# Substitutions in an antibody Fv against a Clostridioides helix-turn-helix regulator

The target, a helix-turn-helix transcriptional regulator from Clostridioides, poses a problem of mixed chemistry. Near its C-terminus, acidic and hydrophobic side chains mingle along a helix and a long loop. A binder must cover the nonpolar surface without stranding carboxylates or exposed backbone groups. All structures and binding outcomes here come from computation, not from measurement.

Target sequence: MKRGEKMNDIKRHKLYELRHKLGITQKNVAENAKISRSSYSLIESGRRNPSVTVAINISKALNVSLEDAFPDEIFFGKNVAI

Starting Fv: VH: QVQLQQSGADLVRPGASVKLSCTASGFTSTRPIIHWVKQRPEQGLEWIGRIITRNGETKYAPKFQDKATLTADTSSNTAYLQLSSLTSEDTAVYYCGRGRFFRSWGQGTTLTVSS VL: DIVMTQSQKLMSTSVGDRVSITCKASQIVDIYVAWYQQKPGQSPKPLIYLADLRRTGVPDRFTGSGSGTDFTLTINNVQSDDLADYFCLQFYQFPHTFGAGTKLELK

This is the structural model for those sequences.
């Protein structure tokens, strides 16, 4: 990512699309994924990268596979090679 | 679905260099990762390195740091593996793989180094 | 380098059997292990990632398990189409390293 790009330039459109296809709110996804709504909002906007566990829970809340919800496979983890 | 098409088989002499290619199609990720892997029957699969094609950032296995050079051309969605100072030990099938978890593999390129 | 050890190099089985292929890491790799299937003359086919998640299109008779250092690929109700080489990969740290493989054949 080039210097000076806005933080939301990497927003997660797939999560937005899946959530709207189900007709549910960010609060609904967050509750089902057992995270706060603000945390989900940051993840969907691309301002926060989820842990693997959180990403799995979001995928389950959206009734899709992890690879469908997170095609870039960008997750936080200690000592994880990129 | 991402598809990876690799360049065709190559026969080269020792001491030469070769540049193998891997072209992605159907790709929508903003930070594609392309890995390269060497396969020989007795040595199995060996990870050579990976390139983040958007910005050219590379990582190499120490064994290949002086043998391999990874580059990419974002305009053509193509990643390259250059192998230098070829010897018979470089005879192998070379695969490219896409994604942090190797979710897609190319068909492989057979390289034969023959004196 | 992290060594991924598949202690069984060859396993003989019958159609309908349950087979377990193991992979041990020389140090902790958490859940960052994937499994691949390879048939002669073909590129590897991804089966499992993150230890236990199935890739889209992989039959549910393939299951992955494990964390830390000990990992297992289990094939239930083996089919003739499952006869292949199977190998694990760690992507926890550089350099990424593969197991040497386990060949599954009909007895």
């Amino acid at each position: 990512m080039k210097r000076g790009e806005k933080m939301n330039d990497i927003k997660r459109h797939k999560l937005y699309e899946l959530r709207h296809k189900l007709g549910i709110t960010q609060k609904n996804v967050a509750e089902n994924a057992k995270i706060s709504r603000s945390s989900y909002s940051l993840i969907e906007s691309g301002r926060r990268n989820p842990s693997v566990t959180v990403a799995i829970n979001i995928s389950k809340a959206l009734n899709v596979s992890l690879e469908d919800a997170f095609p870039d496979e960008i997750f936080f983890g200690k000592n994880v090679a990129i | 679905q991402v598809q990876l098409q690799q360049s065709g088989a190559d026969l080269v002499r020792p001491g030469a260099s070769v540049k193998l290619s891997c072209t992605a199609s159907g790709f929508t990720s903003t930070r594609p990762i392309i890995h390269w892997v060497k396969q020989r029957p007795e040595q199995g699969l060996e990870w050579i390195g990976r390139i983040i094609t958007r910005n050219g950032e590379t990582k190499y296995a120490p064994k290949f740091q002086d043998k391999a050079t990874l580059t990419a051309d974002t305009s053509s969605n193509t990643a390259y593996l250059q192998l230098s100072s070829l010897t018979s030990e470089d005879t192998a099938v070379y695969y490219c793989g896409r994604g942090r978890f190797f979710r897609s593999w190319g068909q492989g390129t057979t390289l034969t180094v023959s004196s | 380098d992290i060594v991924m050890t598949q202690s069984q190099k060859l396993m003989s089985t019958s159609v309908g059997d349950r087979v377990s292929i193991t992979c041990k890491a020389s140090q902790i790799v958490d859940i960052y292990v994937a499994w691949y299937q390879q048939k002669p003359g073909q590129s590897p086919k991804p089966l499992i990632y993150l230890a236990d998640l199935r890739r889209t299109g992989v039959p549910d008779r393939f299951t992955g398990s494990g964390s830390g250092t000990d990992f297992t690929l289990t094939i239930n109700n083996v089919q003739s189409d499952d006869l292949a080489d199977y190998f694990c990969l760690q992507f926890y740290q550089f350099p990424h390293t593969f197991g040497a493989g386990t060949k599954l054949e009909l007895k």

Numbering is sequential along each chain. Residues marked heavy-chain or light-chain belong to the binder, and all others to the target. Each trial modifies the parent, meaning the best design so far.

## Trial 1: heavy-chain I52Y/R100F

After heavy-chain I52Y/R100F, the modelled interface is plausibly as stable as before. In CDR-H2, heavy-chain Tyr52 packs against Ile82, which the isoleucine only grazed. In CDR-H3, heavy-chain Phe100 meets Ile74, whereas the arginine lay against Ile82. Nonpolar contact is rearranged without evident profit, and the parent stays.

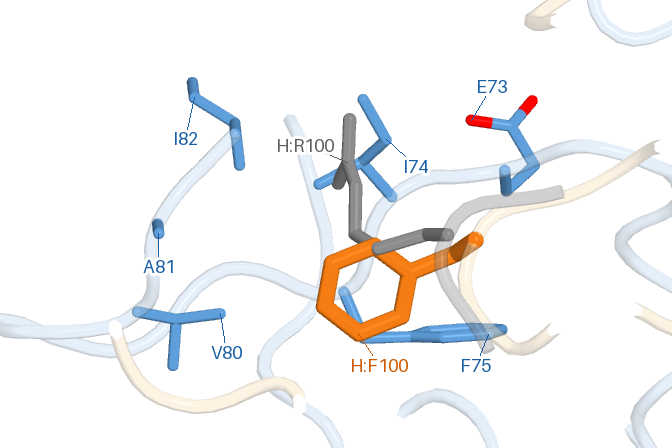
Heavy-chain R100F near target Glu73, Ile74 and Ile82, with the old side chain gray, the new one orange and target residues blue. These views use one predicted model apiece and draw its polar contacts as dashes; a bond that most other predictions lack is treated as absent in the text.

## Trial 2: heavy-chain I52F/G99N

Benchmarked against the parent, heavy-chain I52F/G99N ranks lower for predicted binding. The original residues only brush Ile82 and Glu73, respectively. The variant has no reliable pose, so contacts cannot explain the decline, though CDR-H3 may need glycine's flexibility.

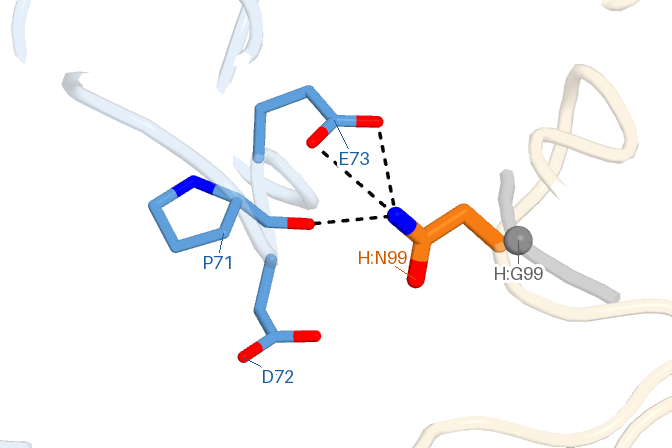
Heavy-chain G99N beside target Pro71, Asp72 and Glu73.

## Trial 3: light-chain I31Y/F94L

With light-chain I31Y/F94L, the parent is expected to remain the better binder. Light-chain Ile31 in CDR-L1 skims Val52, while light-chain Phe94 in CDR-L3 covers Ala81 and Ile82. Leucine might cover less, but the variant's placement is uncertain and neither substitution can be singled out.

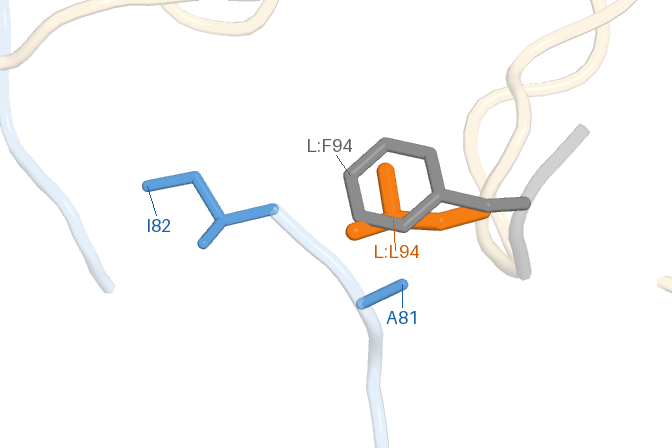
Light-chain F94L beside target Ala81 and Ile82.

## Trial 4: heavy-chain R100F

Heavy-chain R100F alone is a probable wash in the prediction. The ring trades arginine's contact with Ile82 for Ile74 and Phe76. Meanwhile, light-chain Tyr32 leaves Val80, and light-chain Tyr92 loses its backbone hydrogen bond with Ala81. These changes may cancel, and the parent stays.

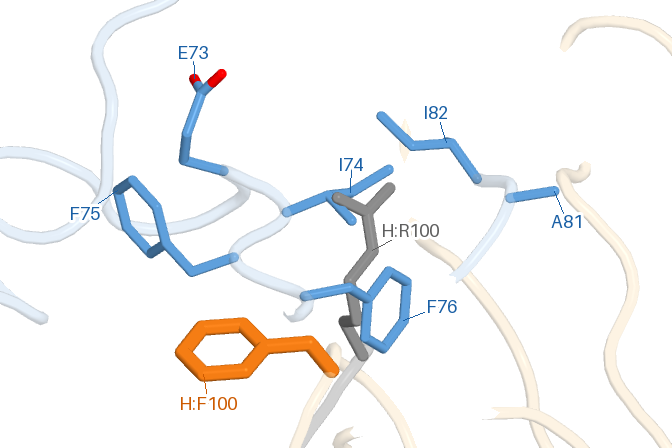
Heavy-chain R100F near target Ile74, Phe76 and Ile82.

## Trial 5: heavy-chain T30S

With heavy-chain T30S, computed binding comes out about equal to the parent's. This CDR-H1 threonine grazes Ile10 and Asp72, and serine grazes Ile10 and Glu73. The deleted methyl group apparently contributes little here, and the substitution is not kept.

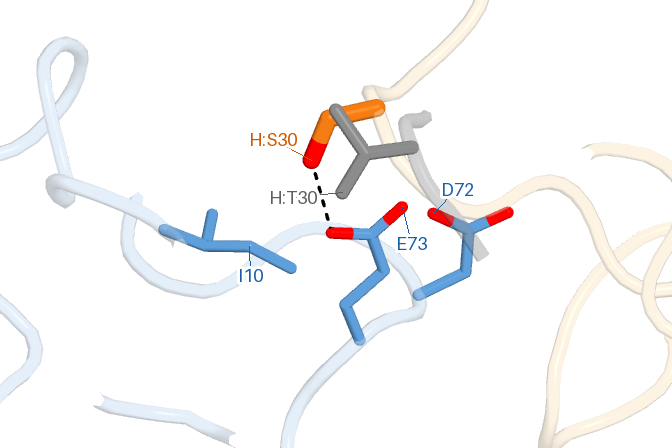
Heavy-chain T30S near target Ile10, Asp72 and Glu73.

## Trial 6: heavy-chain R100S and light-chain T56Y

With heavy-chain R100S and light-chain T56Y, the predicted hold on the target is essentially unchanged. Heavy-chain Ser100 gives up Ile82 but touches Phe76 and hydrogen-bonds to Glu73 through its backbone. In CDR-L2, light-chain Tyr56 forfeits threonine's hydrogen bonds to Glu67. Heavy-chain Arg50 also loses its bond to the Ile82 backbone, and heavy-chain Arg31 approaches the like-charged Arg12. The contacts do not fully explain the tie, and the parent stays.

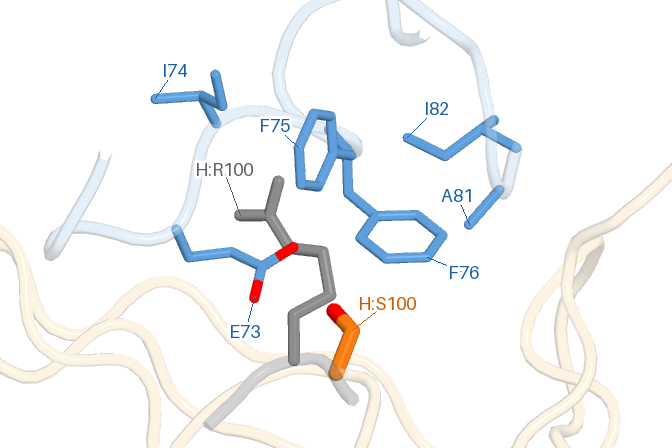
Heavy-chain R100S near target Glu73, Phe76 and Ile82.

## Trial 7: light-chain Y49S/Y92R

After light-chain Y49S/Y92R, the modelled interface is plausibly less stable. In the parent, light-chain Tyr49, a framework residue, packs on Leu66 and hydrogen-bonds to the Glu67 backbone. Light-chain Tyr92 in CDR-L3 lies along Asn79 and Val80. Removing both rings probably costs packing, although no dependable pose emerges to show it.

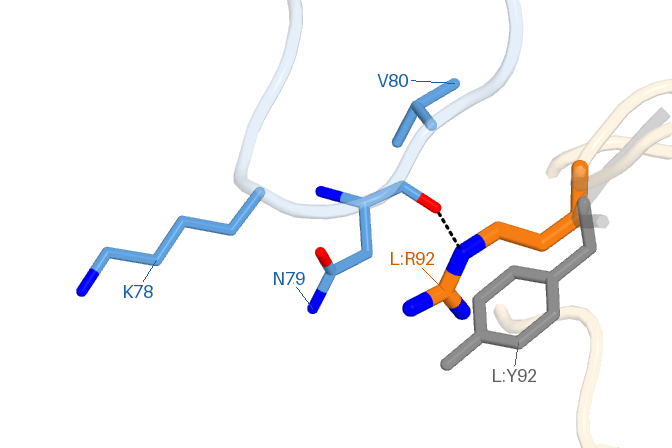
Light-chain Y92R near target Lys78, Asn79 and Val80.

## Trial 8: heavy-chain T30S/R100F and light-chain F91L

Against the parent, heavy-chain T30S/R100F with light-chain F91L ranks far higher for predicted binding and becomes the new parent. Heavy-chain Ser30 now packs on Ile10 and hydrogen-bonds to the Lys11 backbone. Heavy-chain Phe100 retains Ile82, adds Glu73 and pairs backbones with Asp72. Heavy-chain Phe27 and Ile33 also gain packing, on Lys14 and Ile74 respectively.

Light-chain Leu91 in CDR-L3 scarcely touches Val80 and Ala81, just like the phenylalanine. Each heavy-chain substitution was neutral alone, so the smaller leucine may let neighboring loops settle differently. It is never tested alone, however, and the credit belongs to the combination.

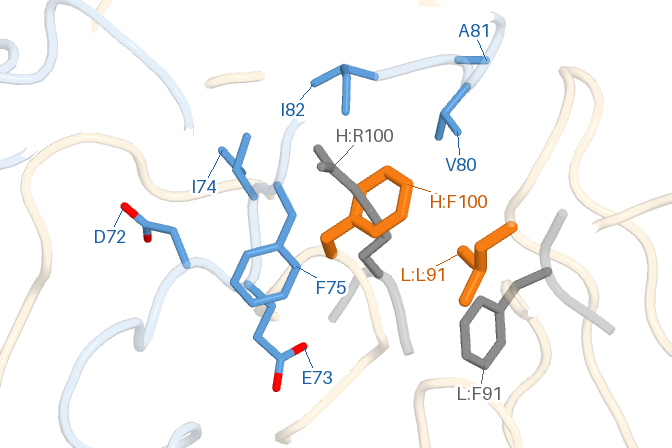
Heavy-chain R100F and light-chain F91L near target Asp72, Glu73, Val80, Ala81 and Ile82.

## Trial 9: heavy-chain I52Y and light-chain D52S

With heavy-chain I52Y and light-chain D52S, the parent is predicted to be outperformed, and both substitutions carry forward. Heavy-chain Ile52 had no steady contact, whereas tyrosine packs on Ile74 and Ile82 and hydrogen-bonds to the Ile82 backbone. A ring bearing a hydroxyl suits nonpolar side chains beside exposed backbone. Light-chain Tyr92 gains a bond to the Lys78 backbone, while heavy-chain Ser30 and Ile33 lose their packing.

Light-chain position 52 in CDR-L2 makes no steady contact either way, but removing its charge could help near an acidic surface. The two effects cannot be separated.

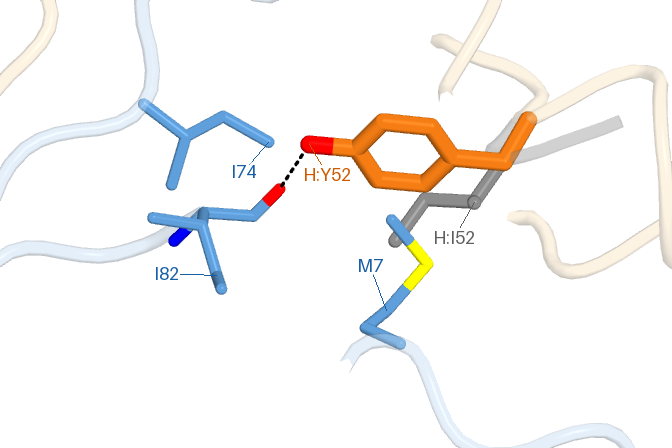
Heavy-chain I52Y near target Met7, Ile74 and Ile82.

## Trial 10: light-chain I31L/Y92P

Light-chain I31L/Y92P is predicted to be a severe impairment. Light-chain Leu31 loses even the faint contact with Val52. Light-chain Pro92 retains the backbone bond with Ala81 but gives up tyrosine's packing on Asn79 and Val80 and its bond to Lys78. Backbone pairing alone seems insufficient here, though both substitutions may contribute.

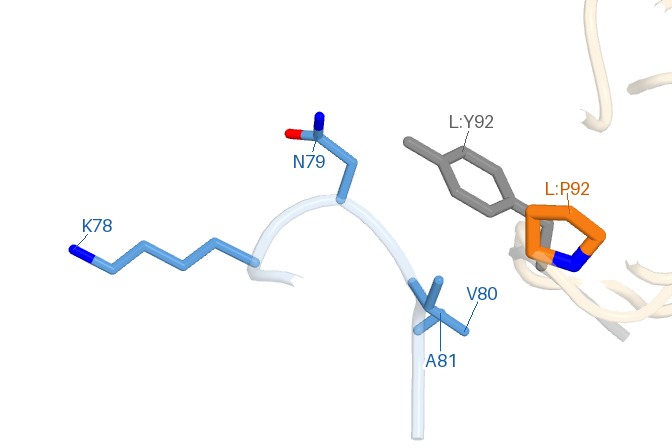
Light-chain Y92P beside target Lys78, Asn79, Val80 and Ala81.

## Trial 11: light-chain Y49S

With light-chain Y49S, computed binding comes out far weaker than the parent's. Tyrosine rests on Leu66, but serine makes no lasting contact. The binder shifts, losing heavy-chain packing on Pro71, Glu73 and Ile74, and a new salt bridge from heavy-chain Arg98 to Asp72 does not compensate. This single substitution suggests that the framework ring helps seat the whole Fv.

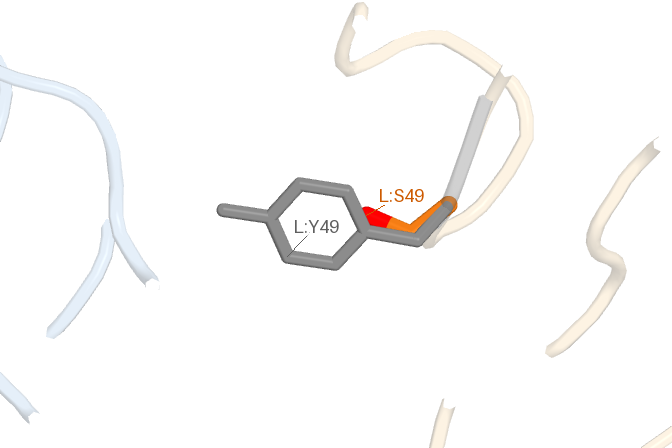
Light-chain Y49S, with the old binder overlaid on the new pose and no target residue near enough to draw.

## Trial 12: light-chain Y92E/F94W

In the light-chain Y92E/F94W variant, the predicted hold on the target is much weaker. Light-chain Glu92 merely brushes Lys78 and Asn79, losing tyrosine's packing and hydrogen bonds. Light-chain Trp94 keeps Ala81 but loses Ile82, so a larger ring need not cover more. The pose moves, and heavy-chain Tyr52 leaves Ile74. Either substitution could be responsible.

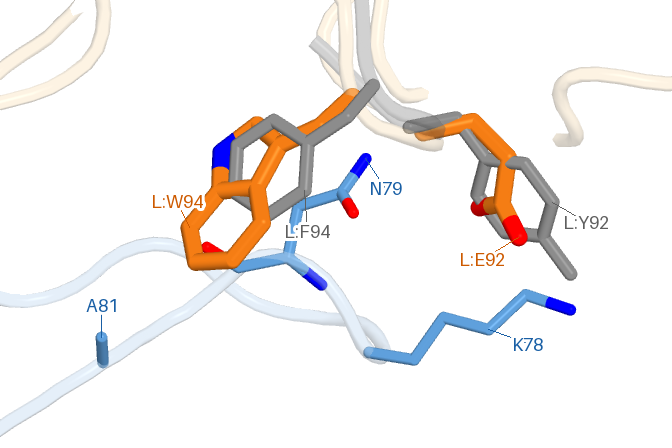
Light-chain Y92E/F94W near target Lys78, Asn79 and Ala81, with the old binder overlaid on the new pose.

## Trial 13: light-chain Y49W

After light-chain Y49W, the modelled interface is plausibly more stable, and this variant becomes the parent. Tyrosine packed only on Leu66, while tryptophan also reaches Glu67, Glu73 and Phe75. Heavy-chain Phe100 regains its backbone pairing with Asp72. The broad indole probably suits a patch formed by hydrophobic residues and the aliphatic parts of glutamates. Serine, tyrosine and tryptophan thus rank in order of size here.

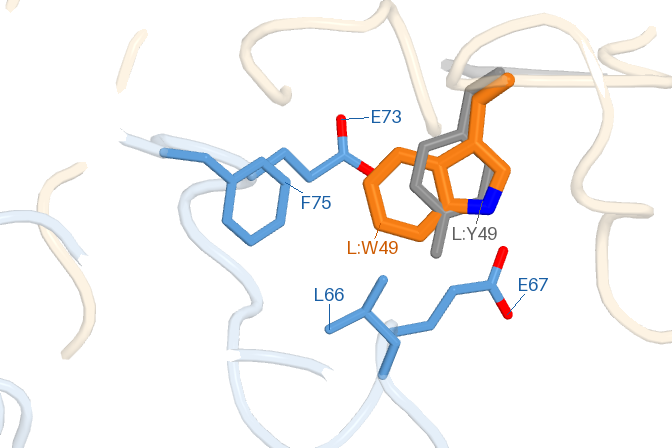
Light-chain Y49W beside target Leu66, Glu67, Glu73 and Phe75.

## Trial 14: heavy-chain F100L and light-chain I31T

Compared with the parent, heavy-chain F100L with light-chain I31T ranks far lower for predicted binding. Heavy-chain Leu100 still pairs with Asp72 and packs on Glu73, but loses its hydrogen bond to Glu73 and swaps Ile82 for Asn79. The more polar light-chain Thr31 abandons isoleucine's packing on Val52. Heavy-chain Arg50 and Tyr52 both lose their bonds to the Ile82 backbone. A loosened grip on the C-terminus may contribute, but neither substitution is isolated.

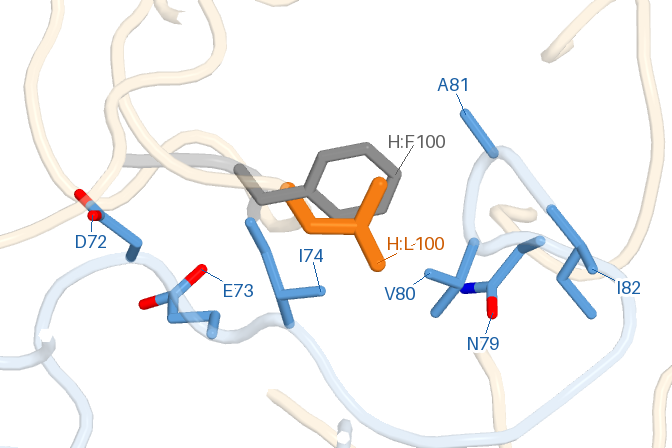
Heavy-chain F100L near target Asp72, Glu73, Asn79 and Ile82.

## Trial 15: heavy-chain R103Y and light-chain T56I/F94K

With heavy-chain R103Y and light-chain T56I/F94K, the parent is expected to be much the better binder. Heavy-chain Arg103 in CDR-H3 forms a salt bridge with Asp68, and both it and light-chain Thr56 hydrogen-bond to Glu67. The substitutions remove that charge and hydroxyl, and put lysine where a ring covered Ala81 and Ile82. Without a trustworthy pose, these remain possible causes only.

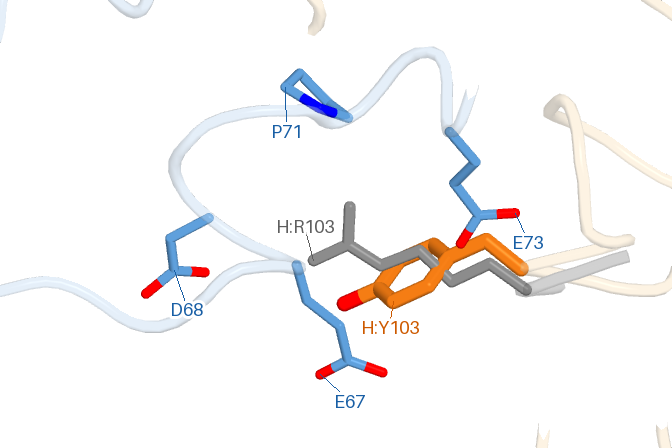
Heavy-chain R103Y near target Glu67, Asp68 and Glu73, with the variant overlaid on the parent's pose.

## Trial 16: heavy-chain G99I and light-chain Y92T

Heavy-chain G99I with light-chain Y92T is a probable major impairment in the prediction. Isoleucine adds branched bulk where glycine skirts Asp72 and Glu73, and threonine lacks the ring that lay along Asn79 and Val80. Crowding and lost packing are both plausible, but the variant cannot be placed with confidence.

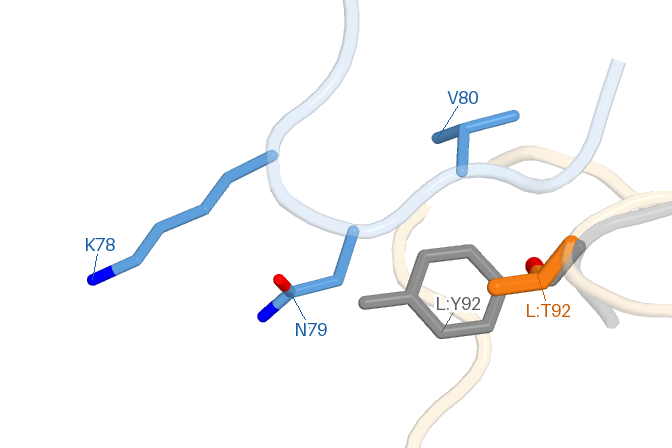
Light-chain Y92T near target Lys78, Asn79 and Val80, with the variant overlaid on the parent's pose.

## The resulting design

The best design comes from trial 13 and carries heavy-chain T30S/I52Y/R100F and light-chain Y49W/D52S/F91L. Its predicted binding is far better than the starting Fv's, and its interface is modelled with confidence.

Final Fv: VH: QVQLQQSGADLVRPGASVKLSCTASGFTSSRPIIHWVKQRPEQGLEWIGRIYTRNGETKYAPKFQDKATLTADTSSNTAYLQLSSLTSEDTAVYYCGRGFFFRSWGQGTTLTVSS VL: DIVMTQSQKLMSTSVGDRVSITCKASQIVDIYVAWYQQKPGQSPKPLIWLASLRRTGVPDRFTGSGSGTDFTLTINNVQSDDLADYFCLQLYQFPHTFGAGTKLELK

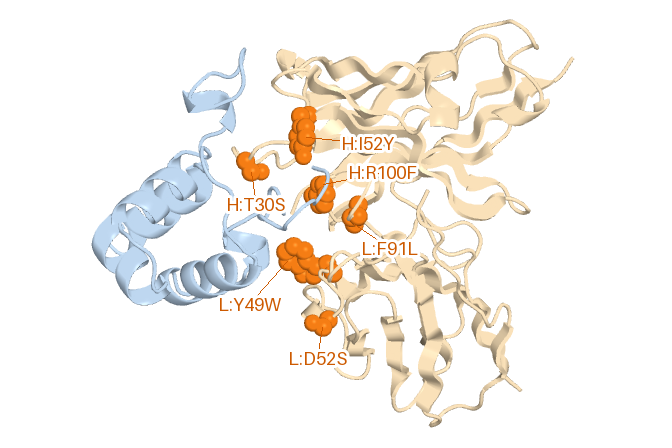
The final complex, with the target pale blue, the binder pale orange and side chains that differ from the start shown as orange spheres.

## What this target wants from a binder

The predictions favor aromatic coverage supported by hydrogen bonds. The clearest preference is for a large ring at light-chain position 49, over Leu66 and Phe75. Light-chain Tyr92 and Phe94 follow the loop from Lys78 to Ile82, and heavy-chain Phe101 covers Glu73 and Phe75. Heavy-chain Tyr52 and Phe100 converge on Ile82, although their benefit appears only alongside other substitutions.

The acidic patch of Glu67, Asp68 and Glu73 is met by heavy-chain Arg103 and light-chain Arg55, with light-chain Thr56 adding a hydrogen bond. Val52 is met by the aliphatic light-chain Ile31 and Leu50.

Above all, the predictions disfavor shrinking light-chain position 49 to serine. Every variant replacing light-chain Ile31, Tyr92 or Phe94, or heavy-chain Gly99, also fares worse. Those changes always come in combination, so the predictions favor keeping these residues without establishing how much each contributes.